Reshaping a nanobody against yeast free methionine-R-sulfoxide reductase

The starting design is a 125-residue nanobody that finds no convincing way to sit on its target, free methionine-R-sulfoxide reductase from Saccharomyces cerevisiae. Nothing here is measured: every structure and every effect on binding is a prediction.

Target sequence: MGSSTGFHHADHVNYSSNLNKEEILEQLLLSYEGLSDGQVNWVCNLSNASSLIWHAYKSLAVDINWAGFYVTQASEENTLILGPFQGKVACQMIQFGKGVCGTAASTKETQIVPDVNKYPGHIACDGETKSEIVVPIISNDGKTLGVIDIDCLDYEGFDHVDKEFLEKLAKLINKSCVFK

Starting nanobody: QVQLQESGGGLVQPGGSLRLSCAASGFTVSSKVMSWVRQAPGEGREWVSYISRPDGSAYYADSVKGRFTIARDNVKNTLYLLMDSLKSDDTAVYYCARLRPGMIVTRGNYDNFVWGQGTQVTVSS

Modelled complex:
Amino acid sequence: MGSSTGFHHADHVNYSSNLNKEEILEQLLLSYEGLSDGQVNWVCNLSNASSLIWHAYKSLAVDINWAGFYVTQASEENTLILGPFQGKVACQMIQFGKGVCGTAASTKETQIVPDVNKYPGHIACDGETKSEIVVPIISNDGKTLGVIDIDCLDYEGFDHVDKEFLEKLAKLINKSCVFK
Amino acid sequence: QVQLQESGGGLVQPGGSLRLSCAASGFTVSSKVMSWVRQAPGEGREWVSYISRPDGSAYYADSVKGRFTIARDNVKNTLYLLMDSLKSDDTAVYYCARLRPGMIVTRGNYDNFVWGQGTQVTVSS
């Protein structure tokens, strides 16, 4: 396959040893801002965000098996519906207060789960998942717009650094996406 | 036409301070992701800082955290980098850069930015 320019923009990304975790996650935030500049469609922006999350965590050698979003369903205020994601097919609907995603949605607090088998009421959409982080996306008036959900095949895949940066991403999503 | 013009570089002693300016034309600095990138002699370009488009939150490379401050002045349409506690390691050409809309940042590759000609900062005793 020939290229008229001999140039590839981002199809070959090197996340090797030049950047630490914080710098990789800062670059994720910067890229999201660039992609969402002039774009308010949440399907577009969350599809790009799921890809950014997937590749950032793979470059950090975190063995994630799912990265994506659930969004609050407009017709049912206390229900999350599956949004854009990377990974295997997942549960389509999750009630507020149920499972890790539902708990993040109802409490409006980030859930860091070092071992899903020890989490009361865990909903196993993928039986291979061992650890998980779920970050709520909160509107300016305090309502849950959705959640960021990342699953890992190893125990203790996520910590306070992940929480910090994903909460910043959630704020950027609130400011860039129009949810109807 | 988008243009970026850096100024404010110079020679300074270790521990000193400088303020770099980047005058922008052809767009509003608050409407775009704006960054500072530097290049030391014989090295590749190193990301230094960016300022978030929606709320003006600032982000910094670990090498400059606590010493540098990025800011923008929407009235003058100018991006700033306030550099304090300068070290010899900070010697570089500093570039103001704007991320092209709809583009991503690739590690170590800033082809998706528009940047100026740079301003030299030299920290030496």

Residues are numbered sequentially along each chain, not by an antibody scheme. All substitutions are in the nanobody's binding loops, CDR1 to CDR3. Each mutant is built on the best design so far, called the reference, and compared with it.

I need a binder at least as good as the starting design. Does S52K, in CDR2, clear that bar? Prediction: No, it falls short. A small hydroxyl side chain gives way to a long, positive one, but neither design has a reliable pose from which to read a cause.

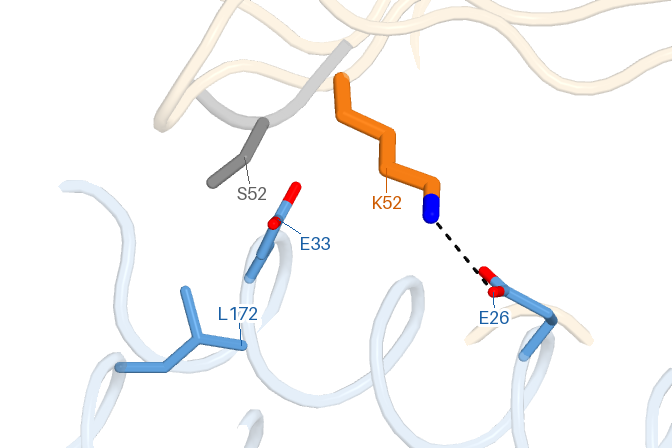
S52K near target E26, E33 and L172, with the old side chain gray, the new one orange and target residues blue. In every panel, a dashed line is a polar contact in that particular model; the text follows the consensus of the predictions, so the two can differ.

Is Y50N/S52N/L99Y expected to strengthen or weaken binding? Prediction: It weakens binding. CDR2 trades a ring and a hydroxyl for small amides, while CDR3 gains a ring at position 99. The nanobody's placement remains uncertain, and no single substitution can be blamed.

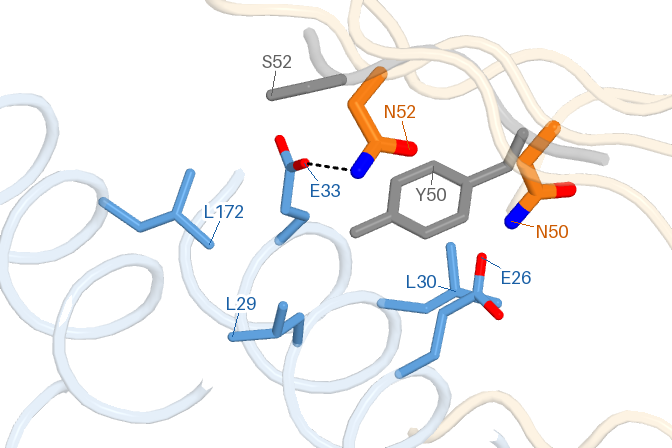
Y50N and S52N, with target E26, L29, L30, E33 and L172.

Does S52Y/R53H/T106Q outperform the reference? Prediction: No, it underperforms. This mutant puts neighboring rings into CDR2 and a longer polar side chain into CDR3. Again there are no trustworthy contacts to explain the result.

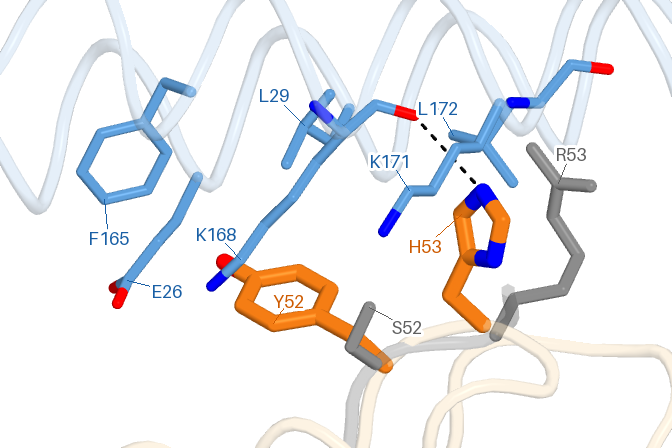
S52Y and R53H near target E26, L29, F165 and L172, with the old binder laid onto the new pose.

Is R100Q/P101S/T106I at least as good as the reference? Prediction: No, it falls short. CDR3 loses a positive charge and a rigid proline and gains a hydrophobic side chain, yet still does not settle on the target. The starting design stays.

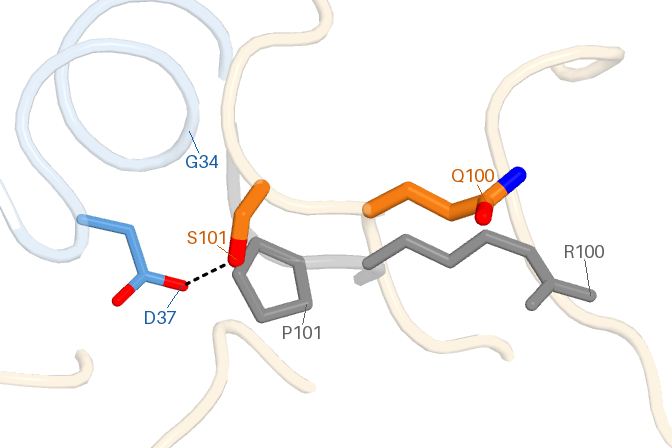
R100Q and P101S, with target G34 and D37.

Does D55V, in CDR2, strengthen or weaken binding? Prediction: It strengthens binding greatly, and becomes the reference. The nanobody now takes a defined pose against a mostly helical patch that includes target L30 and E33. V55 itself only grazes target K175, which seems too little to explain so large a gain. One possibility is that aspartate's charge is costly to tuck against this largely acidic and hydrophobic patch, whereas valine is easily accommodated.

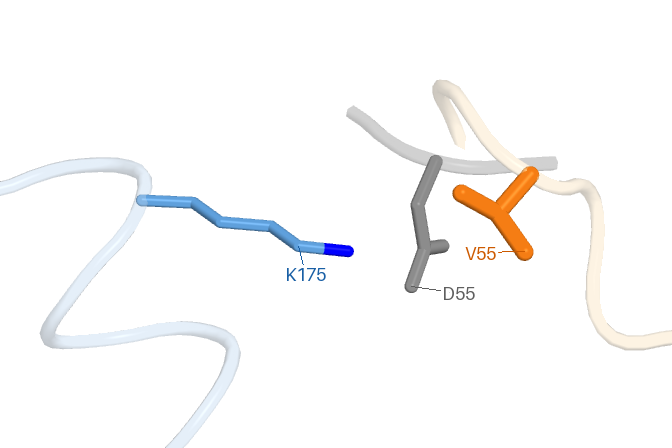
D55V beside target K175.

Does V33I/I104E bind better than the new reference? Prediction: No, it probably underperforms. In CDR1, isoleucine rests on target L30 and E33 just as valine does. In CDR3, glutamate inherits the contacts with target S31 and L35, although a charge may suit that leucine poorly. The pose also shifts, bringing the nanobody's framework against target D11 and V13, so the cause is unclear.

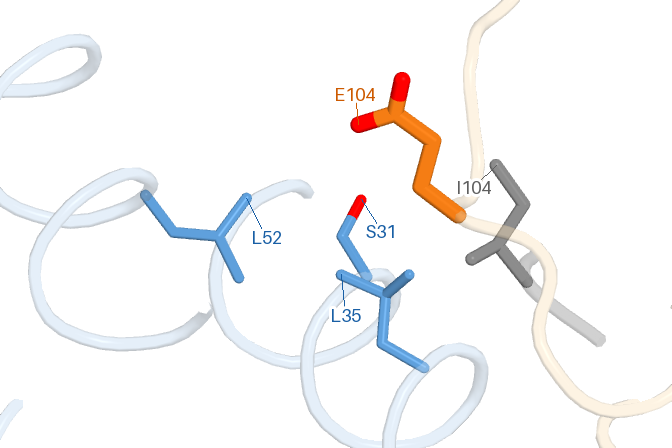
I104E, with target S31, L35 and L52.

Can Y59K/R107Y at least match the reference? Prediction: No, it probably falls short. In CDR2, Y59 lies against target E26 and L30. Lysine makes a salt bridge with that glutamate, but gives up the leucine and approaches the like charge of target K168, perhaps a poor trade. In CDR3, tyrosine presses on target L19, which arginine only brushes, and the pose moves as well.

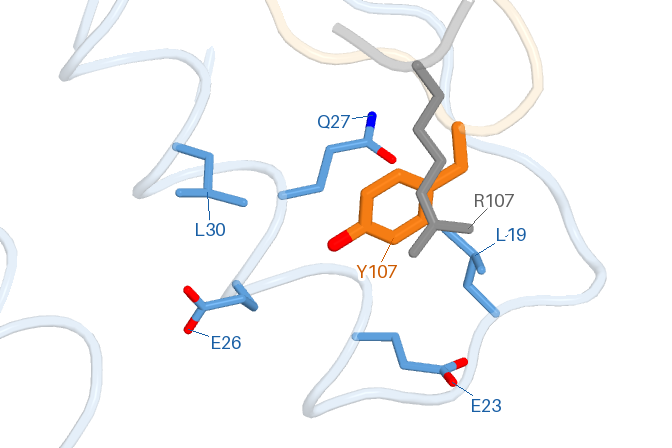
R107Y, with target L19, E23, E26, Q27 and L30.

Is Y50L/T106H/D111V expected to strengthen or weaken binding? Prediction: It weakens binding. The Y50 ring rests against target L30, which the smaller leucine hardly reaches, while position 106 stays in faint contact with target Q27. In a shifted pose, V111 of CDR3 meets target F7 and H8. Poorer cover of target L30 is a plausible cost, though this mutant does not isolate it.

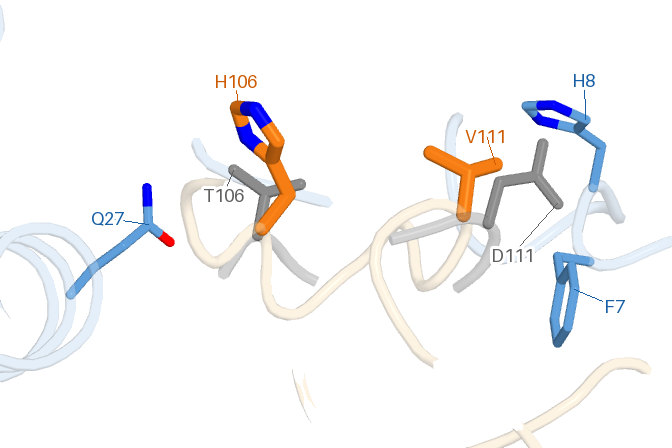
D111V and T106H near target F7, H8 and Q27, with the old binder laid onto the new pose.

Does K32H/I104S outperform the reference? Prediction: No, they perform alike, and the reference stays. In CDR1, the salt bridge from K32 to target D37 becomes a hydrogen bond from histidine. Serine at 104 still meets target S31 and L35, and a shift in pose brings CDR3 to the target's N-terminus. Both positions keep their partners, which may be why little changes.

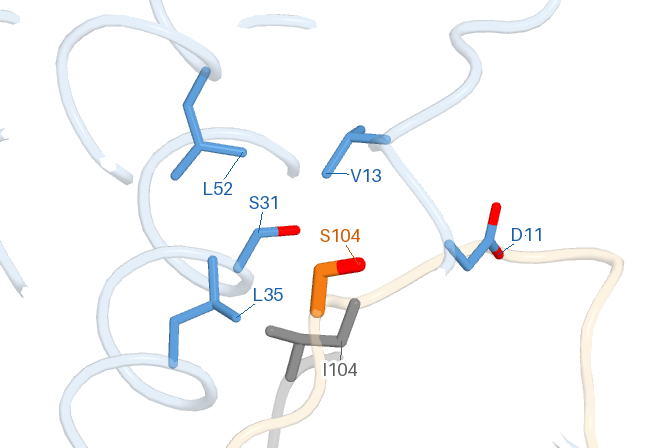
I104S, with target D11, V13, S31, L35 and L52.

Does P101S on its own clear the bar set by the reference? Prediction: No, it falls short. Proline sits against target D37, and serine hydrogen-bonds to it instead. However, the pose shifts: nanobody K32 loses its packing against target D37, and nanobody V33 loses its packing against target L30. The new bond, together with added contacts from nanobody M103 near the target's N-terminus, apparently does not compensate.

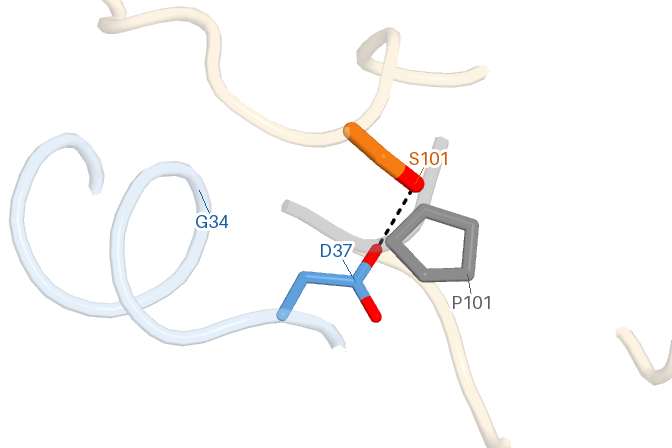
P101S, with target G34 and D37.

Does P101R/R107P strengthen or weaken binding? Prediction: It probably weakens binding. R101 keeps the contact with target D37 and hydrogen-bonds to the backbone there and at target G38. P107 settles against target Q27, which arginine only skims. The pose shifts, and CDR3 also reaches target H9 and V13. These look like gains, so the contacts do not explain the likely loss.

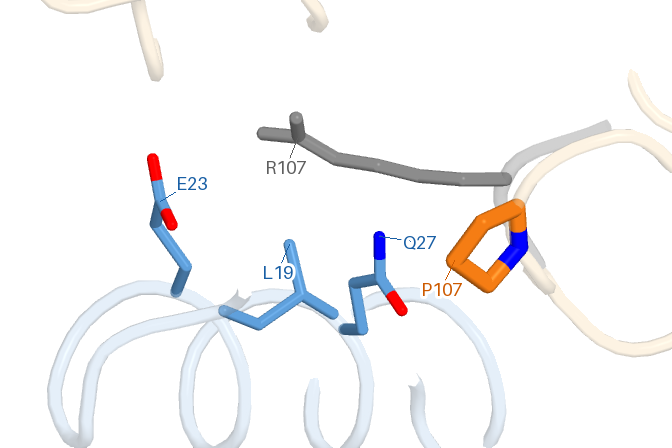
R107P, with target L19, E23 and Q27.

Does P54L/P101S outperform the reference? Prediction: Yes, by a wide margin, and both substitutions are carried forward. In CDR2, P54 has no lasting contact with the target. Leucine nestles against target E33, L172, K175 and S176, and its backbone hydrogen-bonds to that glutamate. Next door, R53 gains a hydrogen bond to the backbone of target S36. S101 both touches and hydrogen-bonds to target D37, though nanobody V33 again loses target L30.

Since P101S alone is predicted to hurt this same reference, the improvement traces to adding P54L. A likely reason is that leucine offers both a hydrophobic side chain long enough to reach the target's helices and a backbone NH, which proline lacks.

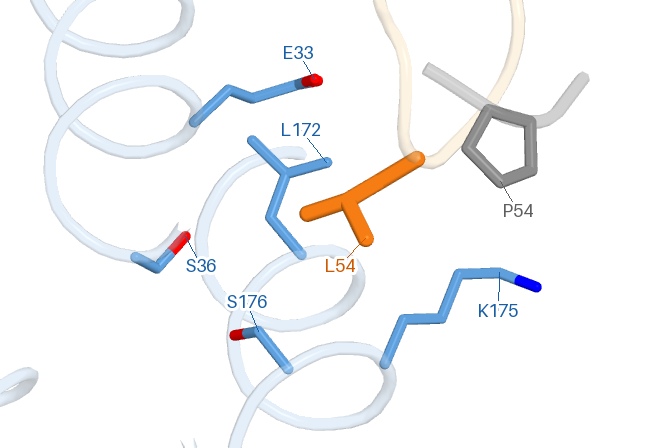
P54L, with target E33, S36, L172, K175 and S176.

I want to hold on to that gain. Is T106I at least as good as the new reference? Prediction: Yes, it matches it, but does not replace it. Threonine just skims target Q27, whereas isoleucine lies against target H12 and N14. Other contacts appear, including nanobody Y59 with target L29, without a clear benefit.

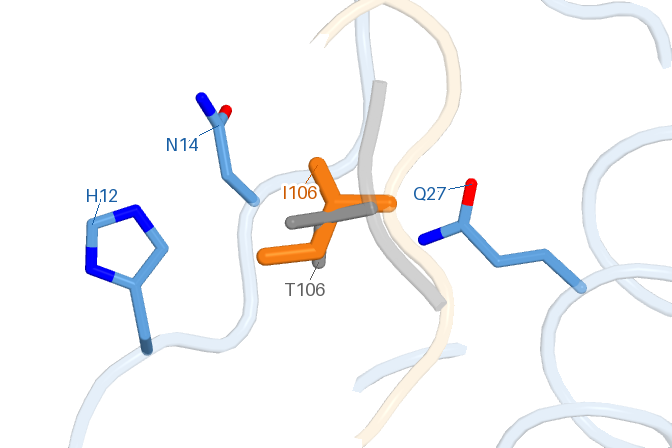
T106I, with target H12, N14 and Q27.

Is M103Q/T106I expected to strengthen or weaken binding? Prediction: Neither; binding stays about the same, and the reference is unchanged. Like methionine, glutamine at 103 only brushes target S31, G34 and L35, while I106 now meets target Y15. Elsewhere, gains and losses may cancel. Nanobody R53 swaps packing for a salt bridge with target E33, nanobody W47 takes over from Y59 on target L30, and nanobody V55 eases off target K175.

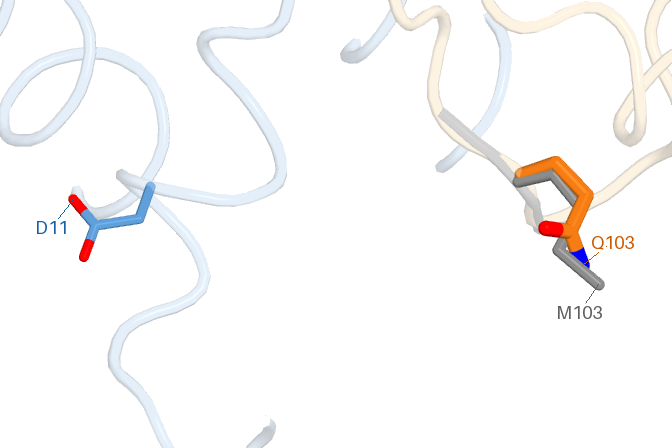
M103Q, with target D11.

Does A58T/M103Q/T106I outperform the reference? Prediction: Yes, slightly, and all three substitutions are kept. Position 58, in CDR2, has no steady contact before or after, and positions 103 and 106 touch the target only lightly. The new interactions come from nanobody R107, which forms a salt bridge with target E26 and uses its backbone to hydrogen-bond to target Q27. Only A58T separates this mutant from the previous one, suggesting that it helps indirectly in this combination.

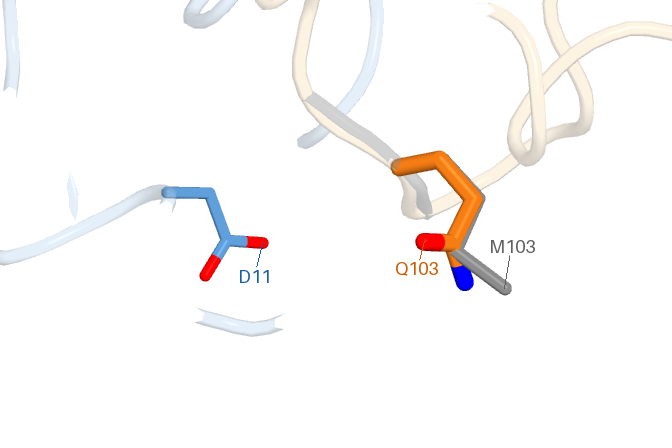
M103Q in the triple mutant, with target D11.

Does Q103Y/I104Q strengthen or weaken binding? Prediction: Neither; it is about level with the new reference and is not adopted. Where glutamine makes only glancing contact, Y103 leans on target H8 and forms a backbone-to-backbone hydrogen bond with target L35. Q104 keeps isoleucine's contacts with target S31 and L35. Nanobody N112 gains a hydrogen bond to target D11, but nanobody K32 no longer packs against target D37, which may offset the additions.

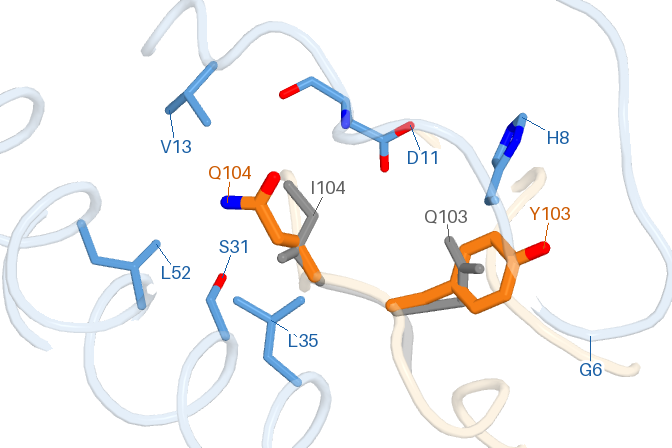
Q103Y and I104Q, with target residues including H8, D11, S31 and L35.

Does I106H bind better than the reference? Prediction: No, they perform alike, so isoleucine stays. Either side chain only grazes target Q27. The framework picks up contacts near the target's N-terminus, while nanobody R107 loses its bonds to target E26 and Q27 and nanobody K32 its packing on target D37. The exchange appears roughly even.

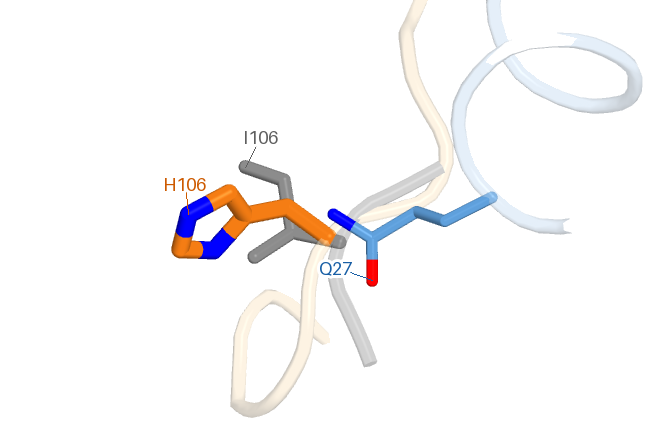
I106H near target Q27, with the old binder laid onto the new pose.

The best design overall is P54L/D55V/A58T/P101S/M103Q/T106I. It has a confidently modelled interface and is predicted to bind far better than the start.

Final nanobody: QVQLQESGGGLVQPGGSLRLSCAASGFTVSSKVMSWVRQAPGEGREWVSYISRLVGSTYYADSVKGRFTIARDNVKNTLYLLMDSLKSDDTAVYYCARLRSGQIVIRGNYDNFVWGQGTQVTVSS

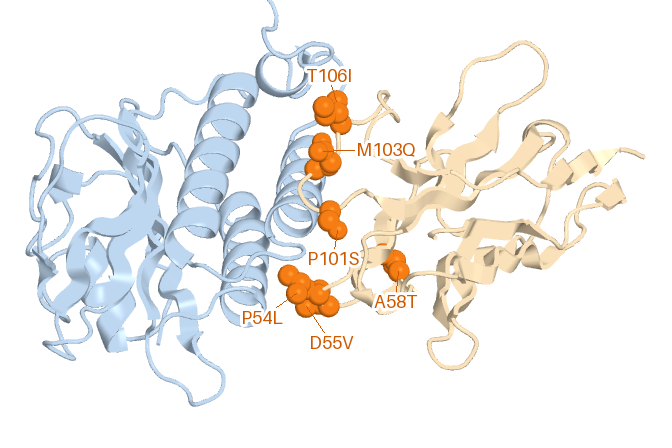
The final complex, with the target pale blue, the nanobody pale orange and the side chains that differ from the start as orange spheres.

Above all, the predictions favor hydrophobic side chains at CDR2 positions 54 and 55, where leucine and valine lie against target L172 and K175. Polar groups surround that patch: the nanobody's S52 and the backbone of its R53 and L54 hydrogen-bond to target E33. Aromatic rings at 50 and 59 cover target L30, while nanobody K32 and S101 offer target D37 a positive charge and a hydrogen bond, though that serine features in an improvement only alongside L54. CDR3 attaches largely through its backbone, with G102, V105 and R107 bonding along the target helix from Q27 to G34, and the arginine also pairs with target E26. Positions 103 and 106 accept varied side chains, and 104 tolerates neutral polar ones in the combinations tried.

The predictions argue against proline at 54 and aspartate at 55. More tentatively, they disfavor replacing S52, tried only before a pose emerged, and removing the rings at 50 and 59, placing an acid at 104 or giving up R107, each tried only with other substitutions. Extra contacts near the target's N-terminus never accompany a clear gain, so the favored binder is one that fits closely on the helical patch around target L30, E33 and L172.